# Fitting a nanobody to cytidylate kinase

A methionine on one helix of cytidylate kinase from Saccharolobus islandicus offers a greasy foothold among charged neighbors. Here a nanobody settles over it, using its framework and its three binding loops, CDR1, CDR2 and CDR3. All structures and effects on binding below are computed, not measured in a laboratory.

Target sequence: MIIIISGPPGSGKTSVAIKLANELSYKFISAGKIFRDIAQKMGLDIINLNKVAESNFDIDKMVDKKIFEFILSEKNLIIESHIAGWLFREYTNIAIYLWAPLKIRANRIAIRDKISYDQAISQIIKREYMHYKRFNKFYGIDINDLSVFDLVINTSNVDVNNIVKLILTYLSSVSQNPQPLKEKDINDK

Starting nanobody: EVQLVESGGGLVQPGRSLTLSCAASGFTVSTELMGWYRQAPGKQRELVALIYDDITIYADSVKGRFTISRDNAKNSIYLQMNSLRPEDTALYYCAKLELPVEENEPESNIYWGQGTQVTVSS

Modelled complex:
């Protein structure tokens, strides 16, 4: 089963994706990890990832192609990616969106990155605006359209372990073999 | 075993062209992130170009002059170097770049060839 976990910065998606992958014994891939590794190998400043993303859309394309390769080759996979829920929805079984109000996400990021709350708010707003423009311009994706996701979870008042339990319960409640919307390269009409 | 064998280096005059080749064995280049790096005397190794599927990325210093390409039938990548300059003088390395796909994986490897010397001198 191919499962996508998407969400804005500070939503808890990485922690949930890692824990879920461990519970299911699934391979886990992170679009952010792949991007950072490519940028580092290019000798680019990894601290300023937003600046790198703005000037190097070809890196984003390489990341997306690598993810698609894993979708085609892996049977059991957790993908943590900002846009894969929209971009690859036709090739995935389950898409999950994790979110929290801006105020909560800003607090989480301020603690994680050891910056002020106001700095965290500013960074989140800048990142989300740049993501919205970039993905709409280059892929025609509206990241505000959550209707593509099977499950949308507010993470404000639920810890990672309990979010994973909710997801596992949802997975046990769906048909034993939920199909992707489109067959993987095997049968074209 | 991953093996990368570069060829095509040499001594050339400024403004001339040179084509580097990298023959790969132990893996299929068409499914991998491949690249060319270079190291000038007394400098750090730096990226020249990357290729993955139909996507290419170039260092700013070589854009418009250098072209990376792939021949899947020969399991090889190439670097076409046009309008060569003295500052292009370096040992050129073919590279296969592993990418960590799992969040908890350690930093991934780069597999290097032995390098081929390019010297641009009047």
């Amino acid at each position: 089963m191919i499962i996508i976990i998407s969400g804005p910065p500070g939503s808890g998606k990485t922690s949930v994706a890692i824990k879920l992958a461990n519970e299911l014994s699934y391979k886990f891939i992170s679009a952010g990890k792949i991007f950072r590794d490519i940028a580092q190998k290019m000798g680019l400043d990894i601290i300023n990832l937003n600046k790198v993303a703005e000037s190097n859309f070809d890196i984003d394309k390489m990341v997306d192609k690598k993810i698609f390769e894993f979708i085609l080759s892996e049977k059991n996979l957790i993908i943590e990616s900002h846009i894969a829920g929209w971009l690859f929805r036709e090739y995935t079984n389950i898409a999950i969106y994790l979110w929290a109000p801006l105020k909560i996400r800003a607090n989480r990021i301020a603690i994680r990155d050891k910056i002020s709350y106001d700095q965290a708010i500013s960074q989140i707003i800048k990142r989300e605006y740049m993501h919205y423009k970039r993905f709409n311009k280059f892929y025609g994706i509206d990241i505000n359209d959550l209707s593509v996701f099977d499950l949308v979870i507010n993470t404000s008042n639920v810890d990672v372990n309990n979010i994973v339990k909710l997801i596992l319960t949802y997975l046990s409640s769906v048909s034993q073999n939920p199909q992707p919307l489109k067959e993987k390269d095997i049968n074209d009409k | 075993e991953v093996q990368l064998v570069e060829s095509g280096g040499g001594l050339v005059q400024p403004g001339r062209s040179l084509t580097l080749s990298c023959a790969a064995s132990g893996f299929t280049v068409s499914t991998e992130l491949m690249g060319w790096y270079r190291q000038a005397p007394g400098k750090q190794r730096e990226l020249v170009a990357l290729i993955y599927d139909d996507i290419t990325i170039y260092a700013d210093s070589v854009k418009g002059r250098f072209t990376i390409s792939r021949d899947n039938a020969k399991n090889s990548i190439y670097l076409q170097m046009n309008s060569l300059r003295p500052e292009d003088t370096a040992l050129y390395y073919c590279a296969k770049l592993e990418l960590p796909v799992e969040e908890n994986e350690p930093e991934s490897n780069i597999y290097w060839g032995q390098g081929t010397q390019v010297t641009v001198s009047s």

At the start, the nanobody's CDR2 gathers around that methionine, target Met62, while CDR3 stretches from target Lys41 to Phe28. Each round makes one mutation in the nanobody and compares it with the running best, initially this starting design.

## Round 1: Glu105Trp

Which binds more strongly, Glu105Trp or the running best?

Prediction: The running best does.

In CDR3, Glu105 only grazes target Lys33. With tryptophan there, the nanobody cannot be placed reliably. So faint an original contact does not explain the setback.

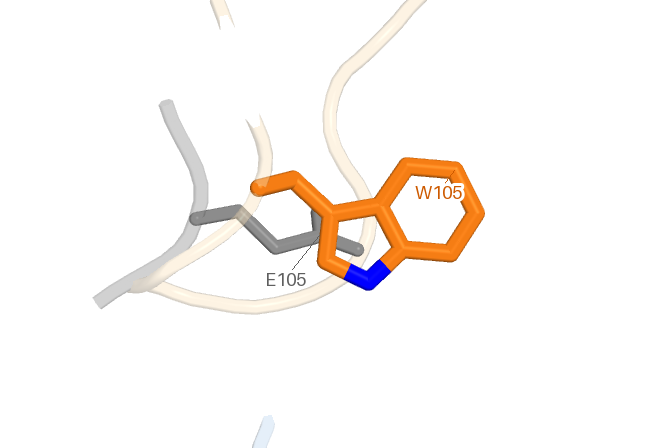
Glu105Trp, with the old side chain gray and the new one orange; target residues, blue in other close-ups, are too distant to appear. Each close-up shows one of several predicted models, with close polar atoms joined by dashes; the description keeps to bonds found in a majority of the models.

## Round 2: Val101Ile

Does Val101Ile bind more tightly or more loosely than the running best?

Prediction: Neither; it binds about as well, so valine stays.

Val101 in CDR3 rests against target Ile29 and Phe70 and shares a backbone hydrogen bond with Ser30. The larger isoleucine keeps only the Phe70 contact, which suggests the others are dispensable.

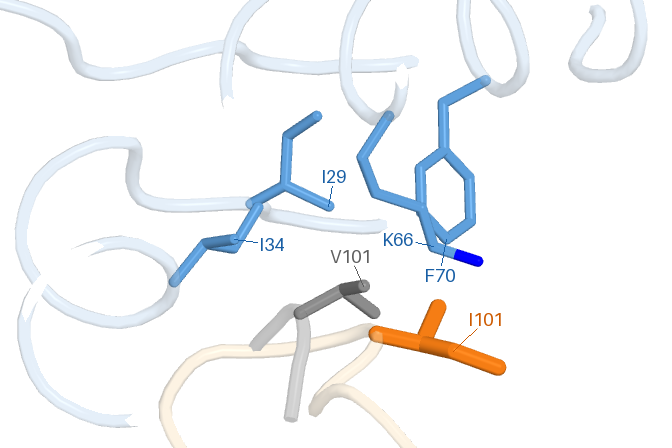
Val101Ile beside target Ile29, Ile34, Lys66 and Phe70.

## Round 3: Asp54Trp

Would you keep Asp54Trp or drop it?

Prediction: Either way, binding hardly shifts. The running best stands.

Asp54 in CDR2 forms a salt bridge, a pairing of opposite charges, with target Lys65. Tryptophan merely brushes that lysine. The bridge may be worth little because the nanobody's Asp53 pairs with the same charge.

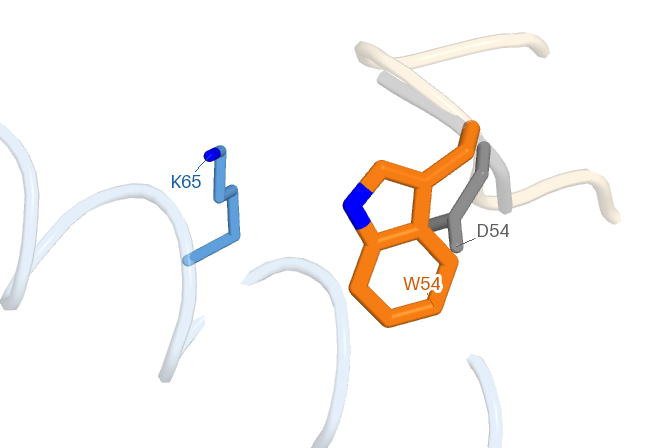
Asp54Trp beside target Lys65.

## Round 4: Ile55Lys

Would Ile55Lys be preferred over the running best for engaging the target?

Prediction: No, the running best binds far better.

Ile55 in CDR2 lies against target Asp58, Lys61, Met62 and Lys65. The variant has no dependable placement. A likely reason is that it trades hydrophobic packing for a positive charge between the target's lysines.

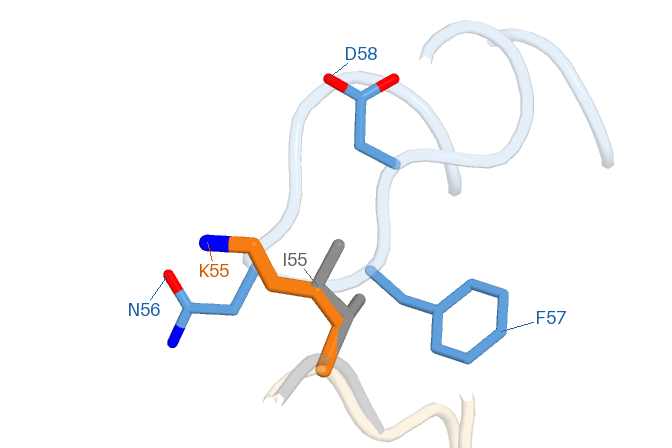
Ile55Lys, with the old binder laid onto the new pose, near target Asn56, Phe57 and Asp58.

## Round 5: Val101Trp

Does Val101Trp leave affinity intact?

Prediction: No, affinity drops, and valine stays.

Valine fits against target Ile29 and Phe70, whereas tryptophan leaves the nanobody's position uncertain. Since isoleucine is tolerated at this CDR3 site, the double ring is probably too bulky.

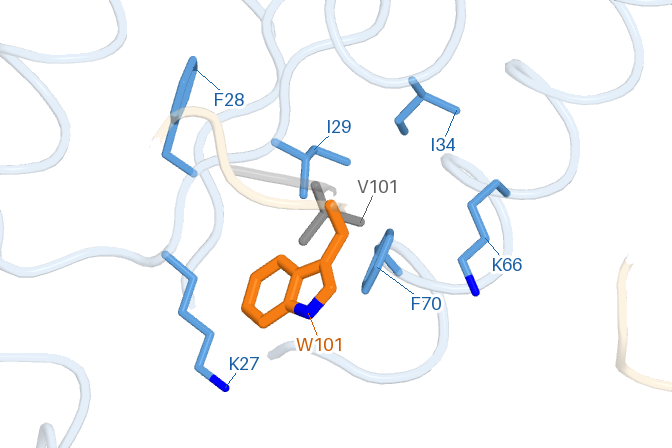
Val101Trp among target Lys27, Phe28, Ile29, Ile34, Lys66 and Phe70.

## Round 6: Ile57Gly

Should you worry that Ile57Gly might wreck binding?

Prediction: No, it seems to leave binding alone. The running best is unchanged.

Ile57 in CDR2 nestles against target Met42, Asp58, Ile59 and Met62. Glycine, with no side chain, just skims Asn56 and Phe57. The nanobody's Leu47 and Leu50 pick up packing with target Phe57, which may compensate.

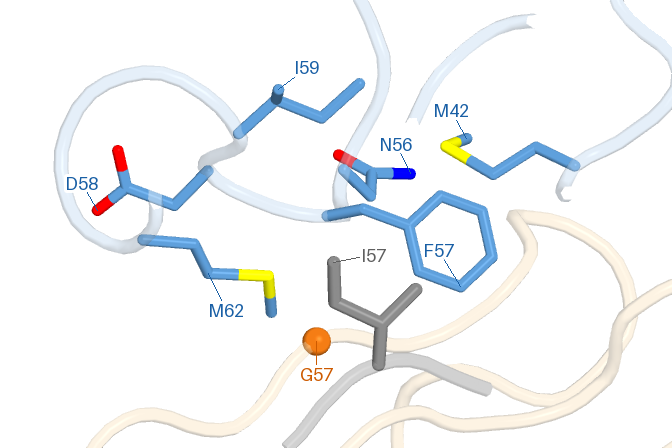
Ile57Gly with target Met42, Asn56, Phe57, Asp58, Ile59 and Met62.

## Round 7: Glu107His

Rank Glu107His against the running best: which binds more strongly?

Prediction: The running best is stronger.

Glu107 in CDR3 leans on target Gln40 and hydrogen-bonds to it. Histidine yields no trustworthy model of the complex, so it is unclear whether the lost bond or the new ring is responsible.

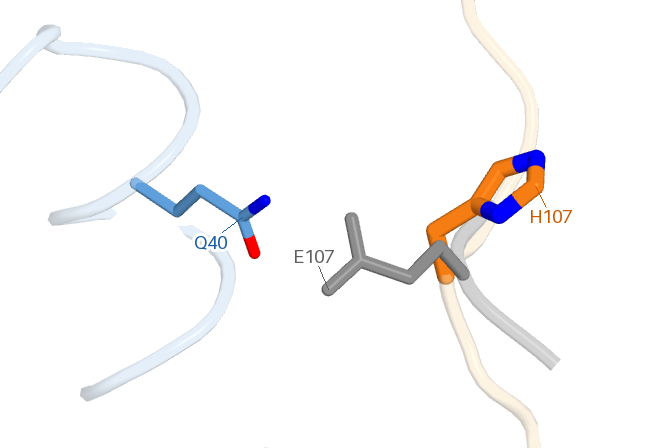
Glu107His beside target Gln40.

## Round 8: Val101Met

Is the hold of Val101Met tighter or looser than that of the running best?

Prediction: Neither; it is about equal, and valine remains.

Methionine keeps this CDR3 position's contact with target Phe70, gives up Ile29 and Ser30, and reaches Lys27 and Glu74. Its flexible chain can presumably find room where a rigid tryptophan cannot.

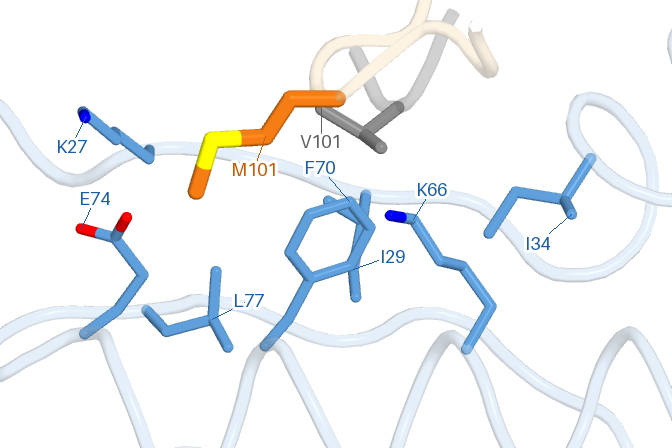
Val101Met among target Lys27, Ile29, Phe70, Glu74 and their neighbors.

## Round 9: Ser108Gly

Is Ser108Gly one to keep or to drop?

Prediction: Keep it; binding improves. This is the new running best.

Ser108 in CDR3 hydrogen-bonds to target Asp37 and Lys41. Glycine holds Lys41 through its backbone, and the nanobody's Glu103 gains a backbone bond to target Phe28. Glycine allows bends that other residues resist, which may let the loop settle more comfortably.

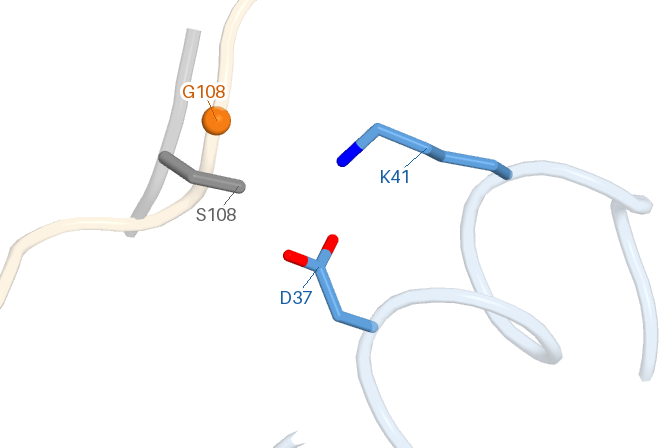
Ser108Gly beside target Asp37 and Lys41.

## Round 10: Glu107Pro

Would you prefer Glu107Pro to the running best?

Prediction: Yes, it binds better, and it is carried forward with Ser108Gly.

In the design it replaces, Glu107 bonds to target Gln40 but sits near the like-charged Asp37. Proline gives up the bond and only lightly meets Asp37. Histidine also removes the negative charge yet fares worse, albeit before Ser108Gly, so proline's stiffening of CDR3 may matter beyond any relief from repulsion.

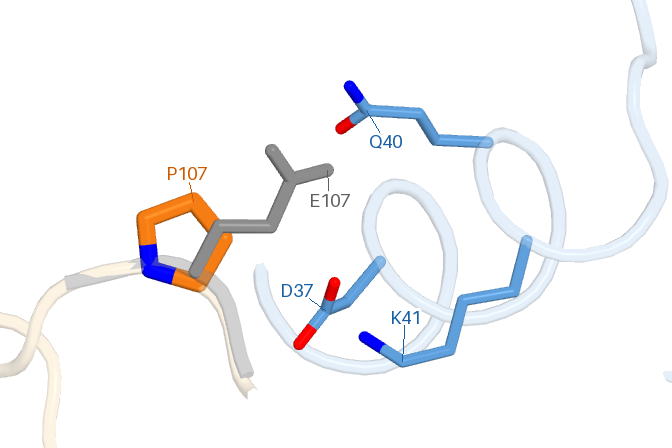
Glu107Pro with target Asp37, Gln40 and Lys41.

## Round 11: Asp53Gly

Does affinity survive Asp53Gly?

Prediction: Yes, it is essentially intact. With no gain, aspartate stays.

Asp53 in CDR2 presses against target Lys65 and forms a salt bridge with it, while glycine scarcely reaches it. Surface salt bridges compete with water, which may be why this one seems expendable.

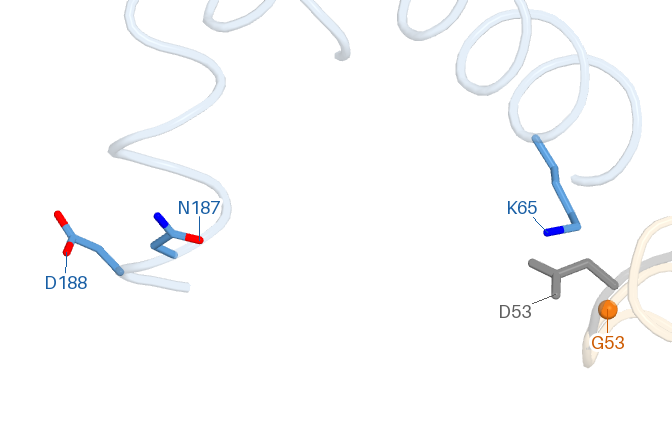
Asp53Gly with target Lys65, Asn187 and Asp188.

## Round 12: Glu98Asp

Is there reason to fear that Glu98Asp spoils binding?

Prediction: No, binding looks undisturbed. The running best stands.

Glu98 in CDR3 hydrogen-bonds to target Lys41 through its backbone, and the shorter aspartate does the same. Side-chain length plausibly matters little to such a contact.

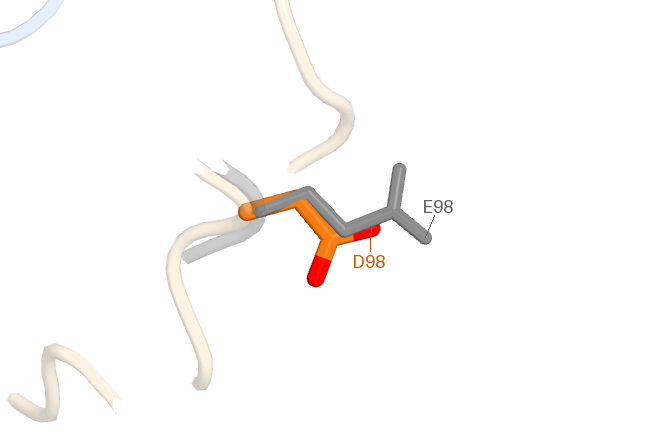
Glu98Asp, with no target residue near enough to be drawn.

## Round 13: Ile51Met

Between Ile51Met and the running best, which is the stronger binder?

Prediction: Neither; they look equivalent, so isoleucine remains.

At this CDR2 position, both side chains make only glancing contact with target Met62. Exchanging hydrophobic residues at the margin of the interface appears to change little.

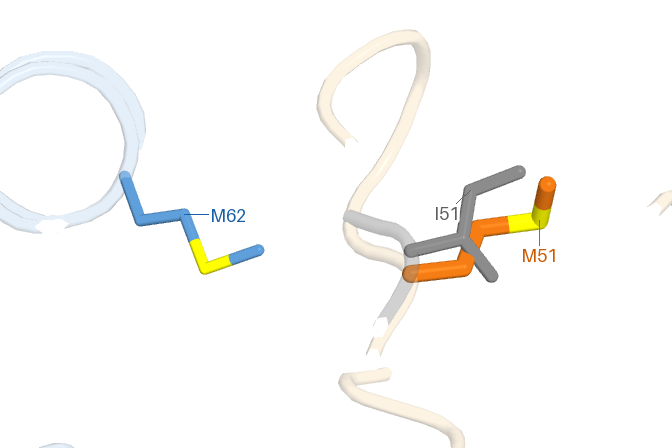
Ile51Met beside target Met62.

## Round 14: Val101Thr

Does Val101Thr hold the target more tightly or more loosely?

Prediction: More tightly than the running best, which it replaces.

By now Val101 in CDR3 touches target Ile29, Ile34, Lys66 and Phe70. Threonine, similar in size but polar, retains only Phe70. Nearby, the nanobody's Leu99 gains packing with target Lys66, and its Pro100 with target Lys33 and Asp37. The benefit may come from this resettling of the loop, since the new hydroxyl shows no bond to the target.

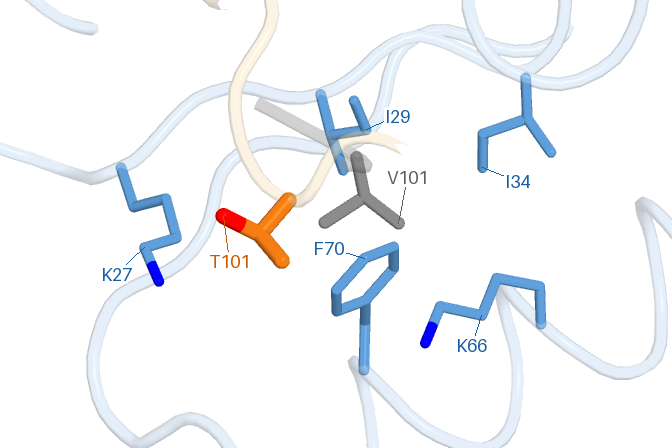
Val101Thr among target Lys27, Ile29, Ile34, Lys66 and Phe70.

## Round 15: Pro100Ala

Would you adopt Pro100Ala or pass it over?

Prediction: Either would do; binding stays about level. Proline is retained.

Both residues fit against target Lys33 and Asp37, and alanine adds a backbone hydrogen bond to Asp37. Along CDR3, Thr101 gains contacts with target Ile29, Ser30 and Ile34, while the nanobody's Glu102 and Glu103 let go of target Lys27 and Phe28. The gains and losses may cancel.

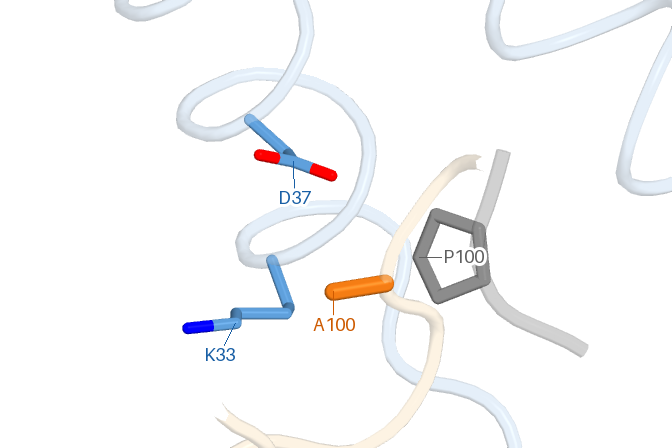
Pro100Ala beside target Lys33 and Asp37.

## The overall best

The top-ranked design is Val101Thr+Glu107Pro+Ser108Gly. It is predicted to bind far better than the start, and its interface is modelled with confidence.

Final nanobody: EVQLVESGGGLVQPGRSLTLSCAASGFTVSTELMGWYRQAPGKQRELVALIYDDITIYADSVKGRFTISRDNAKNSIYLQMNSLRPEDTALYYCAKLELPTEENEPPGNIYWGQGTQVTVSS

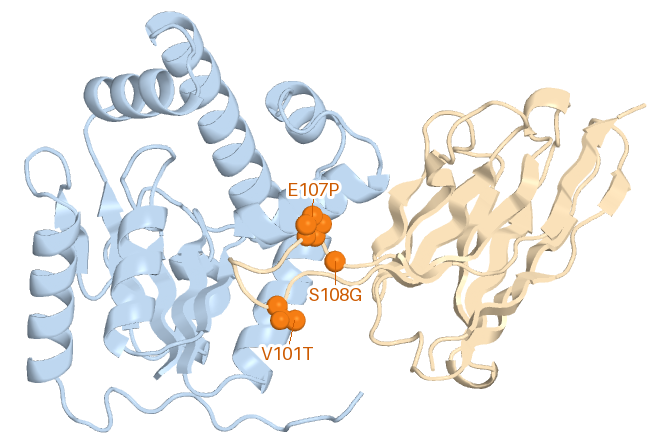
The final complex, with the target pale blue, the nanobody pale orange and the side chains that differ from the start as orange spheres.

## What this target wants from a binder

The predictions favor hydrophobic cover for the target's methionines. Nanobody Leu33, Tyr52, Ile55 and Ile57 surround target Met62, while nanobody Leu47, Leu50 and Ile57 meet target Met42. Position 55 looks best kept hydrophobic, although position 57 tolerates glycine. The salt bridges from positions 53 and 54 to target Lys65 each appear optional.

In CDR3, the predictions favor residues that shape the loop: proline at 107 and glycine at 108, whose backbone bonds to target Asp37 and Lys41 in the final model. At 101, beside target Phe70, the small, polar threonine does best of those tried. Nanobody Leu99 packs against target Ile38 and Lys66, and nanobody Glu103 bonds to target Phe28 and Ser30, though neither position is tested here.

Above all, the predictions argue against lysine at position 55, among the target's own lysines. They also disfavor tryptophan at 101 or 105 and histidine at 107.